# An antibody Fv against a bacteriophage protein: design review

The site on this bacteriophage protein posed a mixed chemical problem. A helix presented a tyrosine and an aspartate among small residues, while neighbouring loops carried both arginines and acids. A binder had to cover the nonpolar surface while accommodating charges of either sign.

Target sequence: MRIITRKKPAFMELFQTGVLIRIAAVKTEDGGWRLFGVWRDKDIAVFVEAARGGIREWSGLDYLAGFVASCGISLWEVHNKTERQGPV

Starting Fv: VH: QITLKESGPTLVKPTQTLTLTCTFSGFSFNTGVVIISWIRQPPGKALEWLASIFGGDLKYNNPSLKSRLTVTKDTSKNQVVLTMTNMDPVDTATYYCARLFDDDDEPYGLDVWGQGTLVTVSS VL: DIQMTQSPSSLSTSVGDRVTITCRASQGIRSNLAWYQQKPGKAPKLLIYAASSLPSGVASRFSGSGSGTDFTFTISSLQPEDVATYFCQQNHNPALTFGQGTKLEIK

Predicted starting complex, target first:
């Protein structure tokens, strides 16, 4: 899957015009979070871009939820990458 | 130029409901990720966070104040309203609204504050 | 709830001296820490964000360092106009919490 980045205005526009079919947060190795959407009918993941370039990260889900709400996104997924989450 | 200003009553009787309005200019909820926070400071004491409201319908209230707090916004008027029920003399404090601005990788902190309004709760 | 413990509670020193104030978080907050200056009757003013970054217009004698749980705020050479109360504050999550403050005075 090809990865591209877009700053908030362009990311919002892709979402609002129905181009992104799935919005999801994924946890990084450092415990931060990244947000992406999947481009309809293309093998492309669109990540939110940081102001300084590169993929934007959030330190926690609370502020990320604020970003998601500000884009008008009401349904999104959270992908926790921890290897073992099942009951012991 | 970015400004915030608190408005509302300066004297409230015990058990009454306090309503404060934060009016801001120079930015909107549609510009980046903007968070408006209410913070109070009893005379000579530490700052206490009360509530925050984001763009969209996301809100956070200080759990130690339980359901006493309601925060709402009117984006067309650039206003945020704090309502605090069942006021008590211990709630006497200066009340601030402030902006937590996030248009980069990390929140910047509360970069712009209103001048504050002293609310006295007494019989 | 993330508790912020600030020390000392007050400090009296001379113009030109180096001032150091510390802040400890009850859990790791990465670099999500800010420092504020508050003069009597005024709203707090942001001096440091992201533990060590200076906003435009803030004097270069102010600095901050640290990450995780232990943070330090420094005034390299105290000026008369720096008499104020200083607060640390975490913004690791939206439930903001503040240190109790350090009152700085000149001898």
């Amino acid at each position: 899957m090809r990865i591209i980045t877009r700053k908030k205005p362009a990311f919002m526009e892709l979402f609002q015009t129905g181009v992104l079919i799935r919005i999801a947060a994924v946890k990084t190795e450092d415990g931060g979070w990244r947000l992406f959407g999947v481009w309809r009918d293309k093998d492309i993941a669109v990540f939110v871009e940081a102001a300084r370039g590169g993929i934007r990260e959030w330190s926690g889900l609370d502020y990320l939820a604020g970003f998601v709400a500000s884009c008008g996104i009401s349904l999104w997924e959270v992908h926790n990458k921890t290897e073992r989450q099942g009951p012991v | 130029q970015i400004t915030l200003k608190e408005s509302g009553p300066t004297l409230v009787k015990p058990t009454q409901t306090l309503t404060l309005t934060c009016t801001f200019s120079g930015f909107s909820f549609n510009t980046g990720v903007v968070i408006i926070s209410w913070i109070r400071q009893p005379p000579g004491k530490a700052l206490e966070w009360l509530a925050s409201i984001f763009g969209g319908d996301l809100k956070y209230n200080n759990p130690s104040l339980k359901s006493r707090l309601t925060v709402t916004k009117d984006t067309s008027k650039n206003q945020v309203v704090l309502t605090m029920t069942n006021m008590d003399p211990v709630d006497t404090a200066t009340y601030y609204c402030a902006r937590l601005f996030d248009d980069d990788d990390e929140p910047y902190g509360l970069d712009v504050w209103g001048q504050g309004t002293l609310v006295t709760v007494s019989s | 709830d993330i508790q912020m413990t600030q020390s000392p509670s007050s400090l009296s020193t001379s113009v030109g001296d180096r001032v150091t104030i510390t802040c400890r978080a009850s859990q790791g907050i990465r670099s999500n820490l800010a420092w504020y200056q508050q003069k009597p009757g005024k709203a707090p003013k942001l001096l440091i964000y992201a533990a060590s970054s200076l906003p435009s217009g803030v004097a270069s004698r102010f600095s901050g360092s640290g990450s995780g749980t232990d943070f330090t705020f420094t005034i390299s050479s105290l000026q008369p106009e720096d008499v104020a109360t200083y607060f640390c504050q975490q913004n690791h999550n939206p439930a903001l919490t503040f240190g109790q403050g350090t009152k700085l005075e000149i001898k």

All complexes were modelled, and effects on binding were computed from their interfaces rather than measured. Numbering is sequential along each chain and follows no antibody scheme. Binder residues are labelled heavy or light, and unlabelled residues belong to the target. Each round was compared with the baseline, the best design up to that point.

## Round 1: heavy Asp102→Ile

Heavy Asp102, in CDR-H3, formed a salt bridge with Arg56. Isoleucine was strongly disfavored by the calculation. No reliable complex emerged, possibly because the arginine had lost its charge partner.

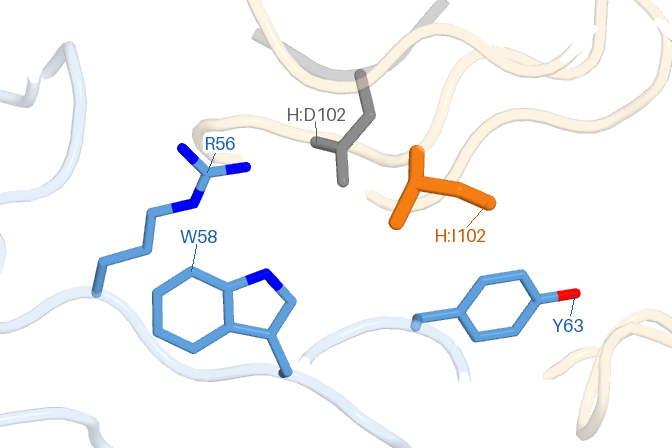
Heavy Asp102→Ile near Arg56, Trp58 and Tyr63, with the old side chain gray, the new one orange and target residues blue. Only one of the repeated predictions is pictured each time, with dashes for its possible hydrogen bonds; only those that persist from model to model count as bonds in the text.

## Round 2: heavy Leu58→Val

Heavy Leu58, in CDR-H2, rested against Ala65. The substitution was predicted to be neutral and was not kept. Valine touched Gly66 instead, and heavy Tyr60 gained a hydrogen bond to the Asp62 backbone. A shorter aliphatic group apparently covered the helix about as well.

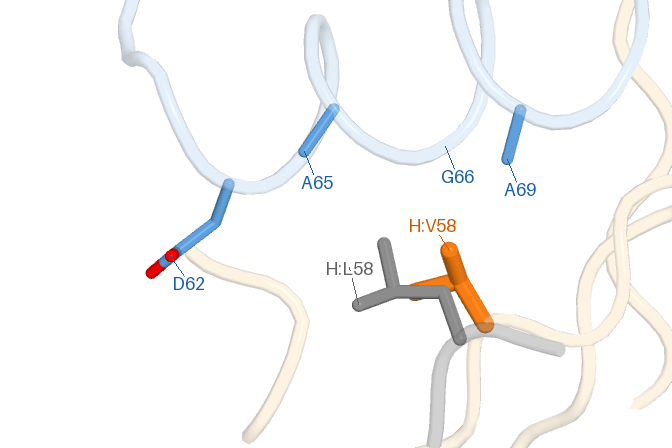
Heavy Leu58→Val beside Ala65 and Gly66.

## Round 3: heavy Val33→Asp + heavy Gly56→Ser + heavy Leu100→Met + light Pro94→Ile

Heavy Val33 in CDR-H1 contacted Phe67, heavy Gly56 in CDR-H2 grazed Ala69, and heavy Leu100 in CDR-H3 met Tyr63. Light Pro94 in CDR-L3 lay against Asp62 and Tyr63. The modelled interface improved, and this design became the baseline.

Heavy Asp33 formed salt bridges with Lys8 and Arg56. Heavy Ser56 hydrogen-bonded to the Gly66 backbone and touched Ala69 and Ser70, while heavy Met100 stayed on Tyr63. Light Ile94 kept proline's contacts and added a backbone hydrogen bond to Asp62, plausibly through the amide hydrogen that proline lacks. Other gains included a salt bridge from light Arg30 to Asp30. Better polar pairing probably helped, but no single substitution could be credited.

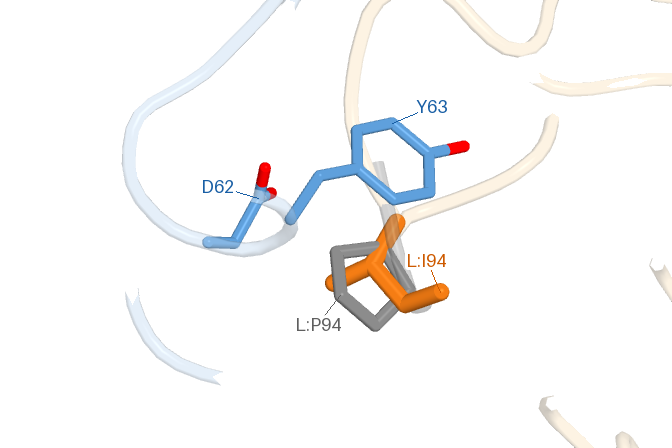
Light Pro94→Ile beside Asp62 and Tyr63.

## Round 4: heavy Met100→Trp

Heavy Met100 lay against Tyr63. The tryptophan variant was a poorer predicted binder. The indole still reached Tyr63, as heavy Asp102 now did, but heavy Ser56 lost its hydrogen bond to Gly66. The bulky ring may have shifted the fit along the helix.

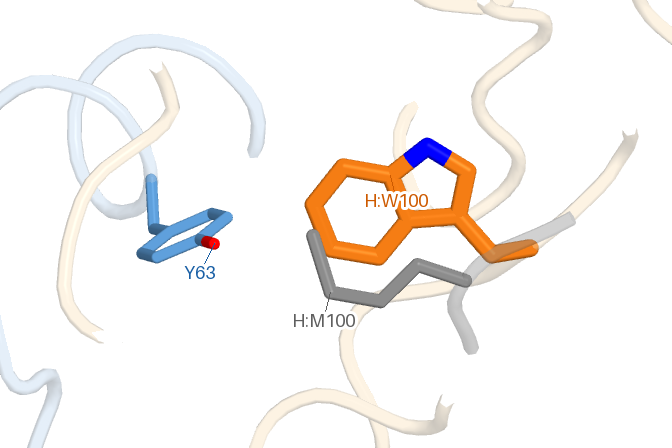
Heavy Met100→Trp next to Tyr63.

## Round 5: heavy Asp33→Lys + heavy Leu58→Phe + light His92→Leu + light Ile94→Tyr

Heavy Asp33 paired with Lys8 and Arg56, and heavy Leu58 touched Ala65. In CDR-L3, the backbones of light His92 and light Ile94 bonded to Ser59 and Asp62 respectively, with the isoleucine also contacting Tyr63. The set was predicted to weaken binding greatly.

The Fv could not be placed with confidence. Lysine facing basic target residues was a plausible cause, although crowding by the new aromatic rings could also have contributed.

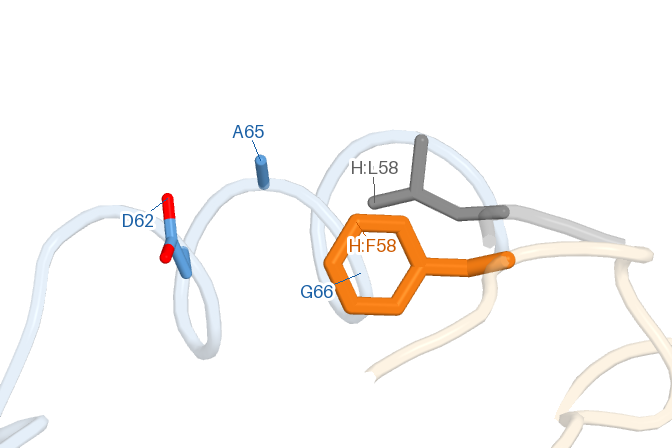
Heavy Leu58→Phe near Asp62, Ala65 and Gly66.

## Round 6: heavy Ile35→Leu + heavy Ser56→Arg + light Arg30→Lys + light Ile94→Leu

Heavy Ile35 in CDR-H1 touched Tyr63, heavy Ser56 bonded to Gly66, and light Ile94 covered Asp62 and Tyr63. Light Arg30 in CDR-L1 paired with Asp30 and Glu57. The calculation heavily disfavored the combination and gave no dependable binding geometry. Arginine may have been too large for serine's place against the helix, but its effect was not isolated.

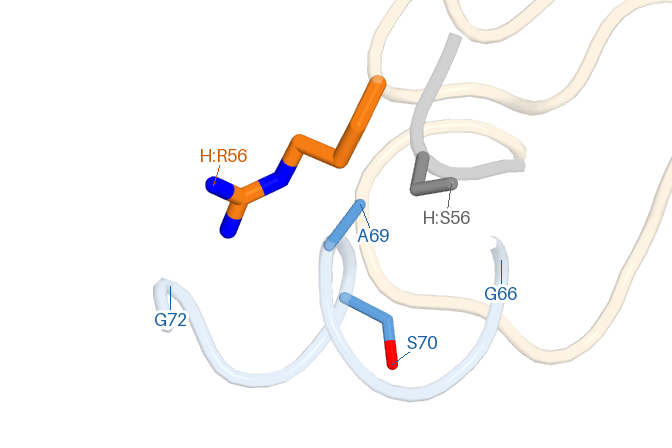
Heavy Ser56→Arg near Gly66, Ala69 and Ser70.

## Round 7: heavy Ile35→Thr + heavy Tyr60→Phe + heavy Asp104→Ser + light Ile94→Val

Heavy Ile35 and light Ile94 both contacted Tyr63. Heavy Tyr60 in CDR-H2 hydrogen-bonded to the Asp62 backbone, and heavy Asp104 in CDR-H3 to that of Ala51. With these substitutions the modelled interface deteriorated.

Heavy Thr35 made no consistent contact, and heavy Phe60 touched Asp62 without a hydrogen bond. Heavy Ser104 bonded through its backbone to Arg56, while light Val94 preserved isoleucine's contacts. Reduced packing around Tyr63 and the missing tyrosine hydroxyl were both plausible costs.

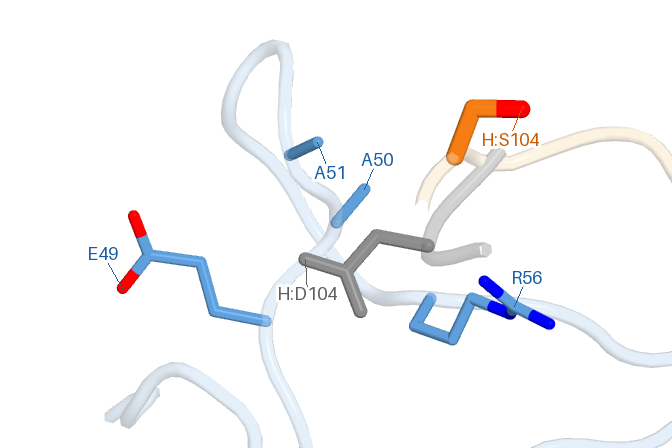
Heavy Asp104→Ser near Ala50, Ala51 and Arg56.

## Round 8: heavy Met100→Ile

Heavy Met100 contacted Tyr63 in the baseline. Isoleucine left predicted binding about the same, so methionine stayed. The new residue had no persistent target contact, and hydrogen bonds from heavy Ser56 to Gly66 and from the heavy Asp102 backbone to Arg56 disappeared. The contacts did not explain why these losses cost so little.

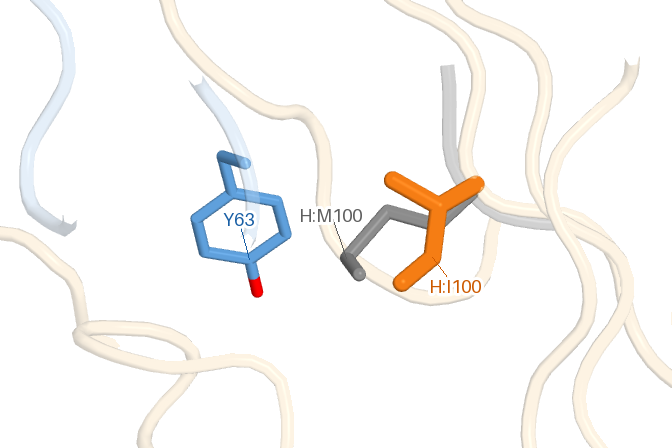
Heavy Met100→Ile shown with Tyr63.

## Round 9: heavy Asp104→Thr

The side chain of heavy Asp104 hydrogen-bonded to the Ala51 backbone. Threonine was predicted to be neutral and was not adopted. Its backbone bonded to Arg56, while heavy Ser56 lost its bond to Gly66. This position apparently did not require a negative charge.

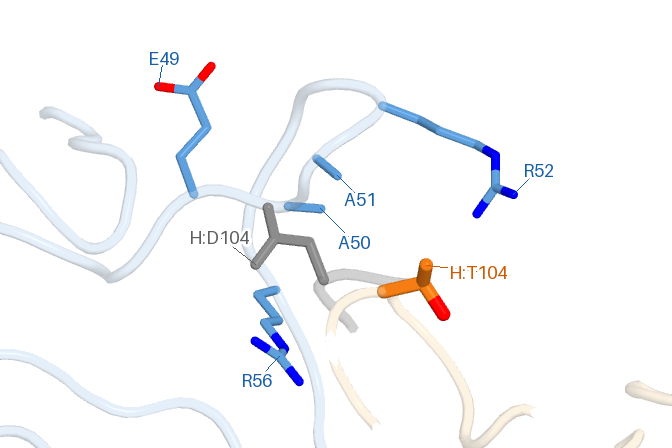
Heavy Asp104→Thr near Ala51, Arg52 and Arg56.

## Round 10: light His92→Val

Light His92 made a backbone hydrogen bond to Ser59. Valine was favored by the calculation and entered the baseline. The Ser59 bond persisted, heavy Asp104 gained a backbone bond to Arg56, and heavy Tyr60 lost its bond to the Asp62 backbone. This exchange offered no clear explanation, though a β-branched residue may have suited the loop's conformation.

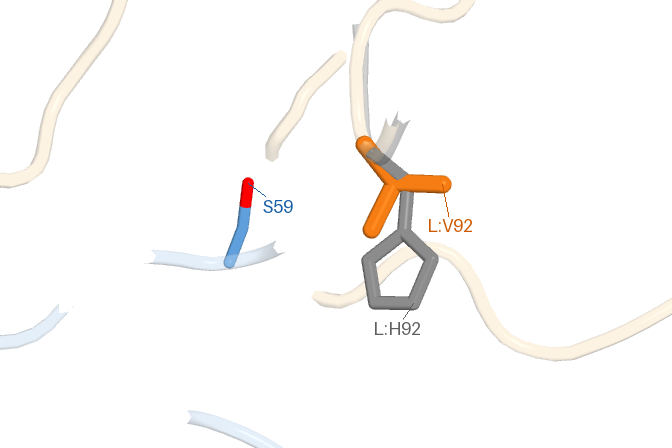
Light His92→Val beside Ser59.

## Round 11: heavy Asp104→Glu + heavy Asp105→Lys + light Asn32→Thr + light Leu96→Met

Heavy Asp104 touched Ala50 and hydrogen-bonded with Ala51 and Arg56. The others made only glancing contacts: heavy Asp105 with Arg56 and Glu57, light Asn32 in CDR-L1 with Ser59, and light Leu96 in CDR-L3 with Tyr63. Together the substitutions were predicted to be deleterious.

Heavy Glu104 touched Ala51 without the hydrogen bonds. Heavy Lys105 brushed Glu57, light Thr32 brushed Ser59, and light Met96 had no stable partner, although heavy Asp102 gained contact with Tyr63. The lost bonds, or a less acidic CDR-H3 near the target's arginines, may have been responsible.

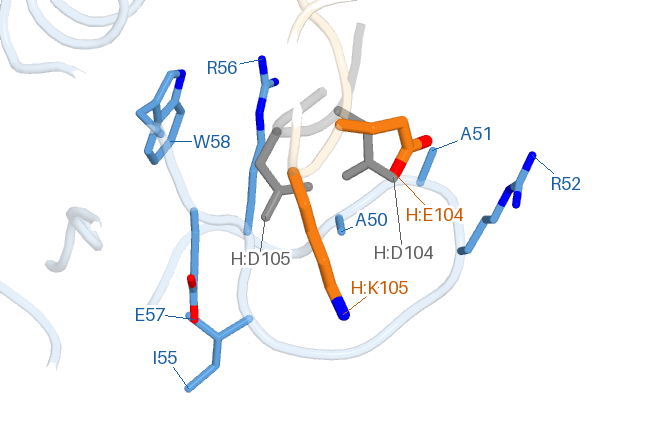
Heavy Asp104→Glu + heavy Asp105→Lys near Ala51, Arg52, Arg56 and Glu57.

## Round 12: heavy Ser28→Pro + heavy Asp102→Ile + heavy Asp103→Glu + light Ile94→Val

Heavy Ser28 in CDR-H1 had no regular target contact. Heavy Asp102 formed a salt bridge with Arg56, which heavy Asp103 only skimmed, and light Ile94 met Asp62 and Tyr63. The result was a poorer predicted binder.

Heavy Ile102 lay against Tyr63, and heavy Asp33 picked up a salt bridge to Arg56. Heavy Pro28 and heavy Glu103 made no lasting contacts, and light Val94 kept the existing ones. As in round 1, removing the heavy Asp102 carboxylate was a likely cost, perhaps cushioned here by heavy Asp33.

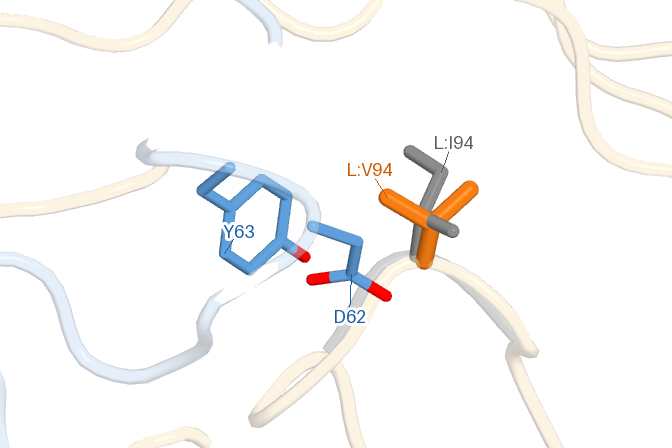
Light Ile94→Val beside Asp62 and Tyr63.

## Round 13: heavy Pro107→Ile

Heavy Pro107, in CDR-H3, sat against Tyr63. Isoleucine was predicted to strengthen binding and was carried forward. It retained the Tyr63 contact, which heavy Met100 lost. Heavy Asp104 traded its earlier hydrogen bonds for a backbone-to-backbone bond with Ala51, and heavy Asp105 gained one to the Arg52 backbone. Releasing proline's constraint may have let CDR-H3 settle better against this target loop.

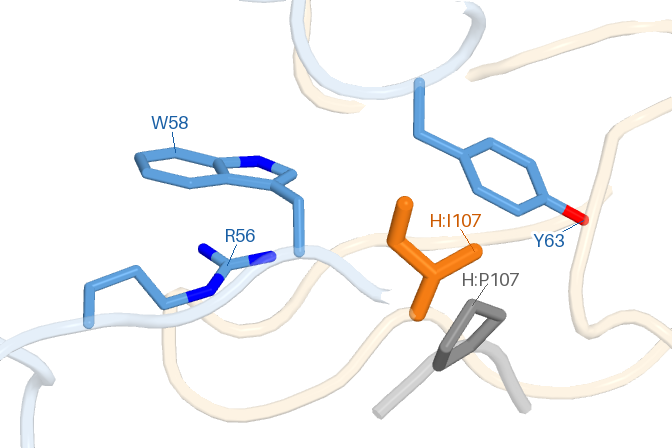
Heavy Pro107→Ile near Arg56, Trp58 and Tyr63.

## Round 14: heavy Leu58→Met + heavy Asp104→Ala + light Asn91→Ile + light Ile94→Arg

Heavy Leu58 touched Ala65. Backbone hydrogen bonds linked heavy Asp104 to Ala51, light Asn91 to Tyr63 and light Ile94 to Asp62. The set was predicted to be severely deleterious, and the complex was too uncertain for contacts to be assigned. The light substitutions may have distorted CDR-L3 around Tyr63, though neither was tested alone.

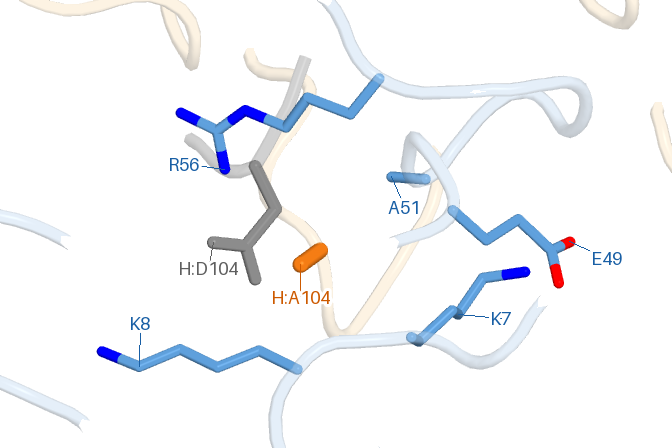
Heavy Asp104→Ala near Lys8, Ala51 and Arg56.

## Round 15: heavy Ser56→Ala + heavy Leu58→Gly + heavy Ile107→Val + light Arg30→Gly

Heavy Ser56 contacted Ala69, heavy Leu58 met Ala65, and heavy Ile107 met Tyr63. Light Arg30 formed salt bridges with Asp30 and Glu57. The modelled interface deteriorated sharply.

Heavy Ala56 touched Ala69 and Ser70, and heavy Val107 still reached Tyr63, but neither glycine held a target contact. Loss of the salt bridges and the Ala65 packing, perhaps with added loop flexibility, was the likeliest explanation.

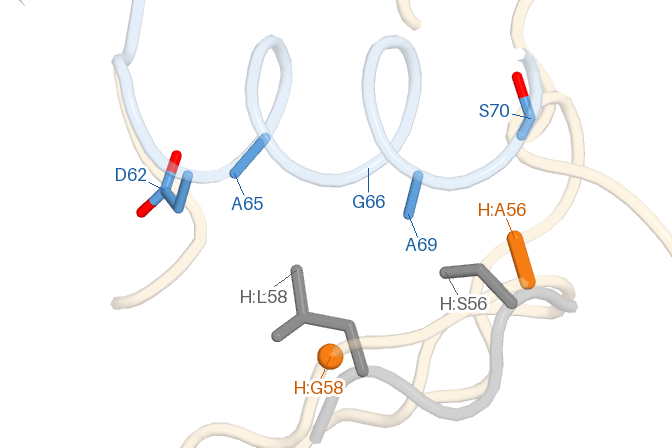
Heavy Ser56→Ala + heavy Leu58→Gly beside Ala65, Ala69 and Ser70.

## The final design

The round 13 design was the best overall and a far better predicted binder than the starting Fv, with a confidently modelled interface. It carried heavy Val33→Asp + heavy Gly56→Ser + heavy Leu100→Met + heavy Pro107→Ile + light His92→Val + light Pro94→Ile.

Final Fv: VH: QITLKESGPTLVKPTQTLTLTCTFSGFSFNTGDVIISWIRQPPGKALEWLASIFGSDLKYNNPSLKSRLTVTKDTSKNQVVLTMTNMDPVDTATYYCARMFDDDDEIYGLDVWGQGTLVTVSS VL: DIQMTQSPSSLSTSVGDRVTITCRASQGIRSNLAWYQQKPGKAPKLLIYAASSLPSGVASRFSGSGSGTDFTFTISSLQPEDVATYFCQQNVNIALTFGQGTKLEIK

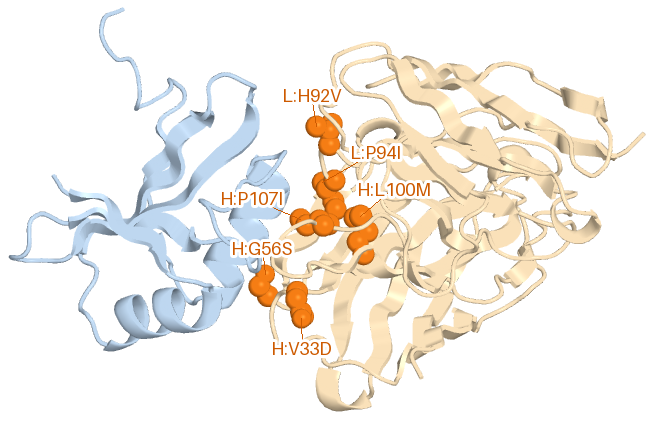
The final complex, with the target pale blue, the binder pale orange and side chains that differ from the start as orange spheres.

## What this target wants from a binder

The predictions favored a nonpolar enclosure for Tyr63, built from heavy Ile35, heavy Phe54, heavy Ile107 and light Ile94. The backbone of light residues 91 to 94 supplied hydrogen bonds to Ser59, Gly60, Asp62 and Tyr63, with valine preferred to histidine at light 92. Along the helix, the favored design had a small residue at heavy 56, an aliphatic one at heavy 58 and tyrosine at heavy 60.

Around that core, the calculations favored complementary charges: heavy Asp102 for Arg56, heavy Asp105 for Arg52, and light Arg30 for Asp30 and Glu57. Heavy Asp33 was less clearly important, since its salt bridges were absent from the final model. Heavy 104 tolerated threonine and heavy 100 tolerated isoleucine.

Single substitutions argued against isoleucine at heavy 102 and tryptophan at heavy 100. More tentatively, the predictions for combined substitutions argued against lysine near the target's basic residues, bulky groups at heavy 56 or light 94, and glycine at heavy 58 or light 30.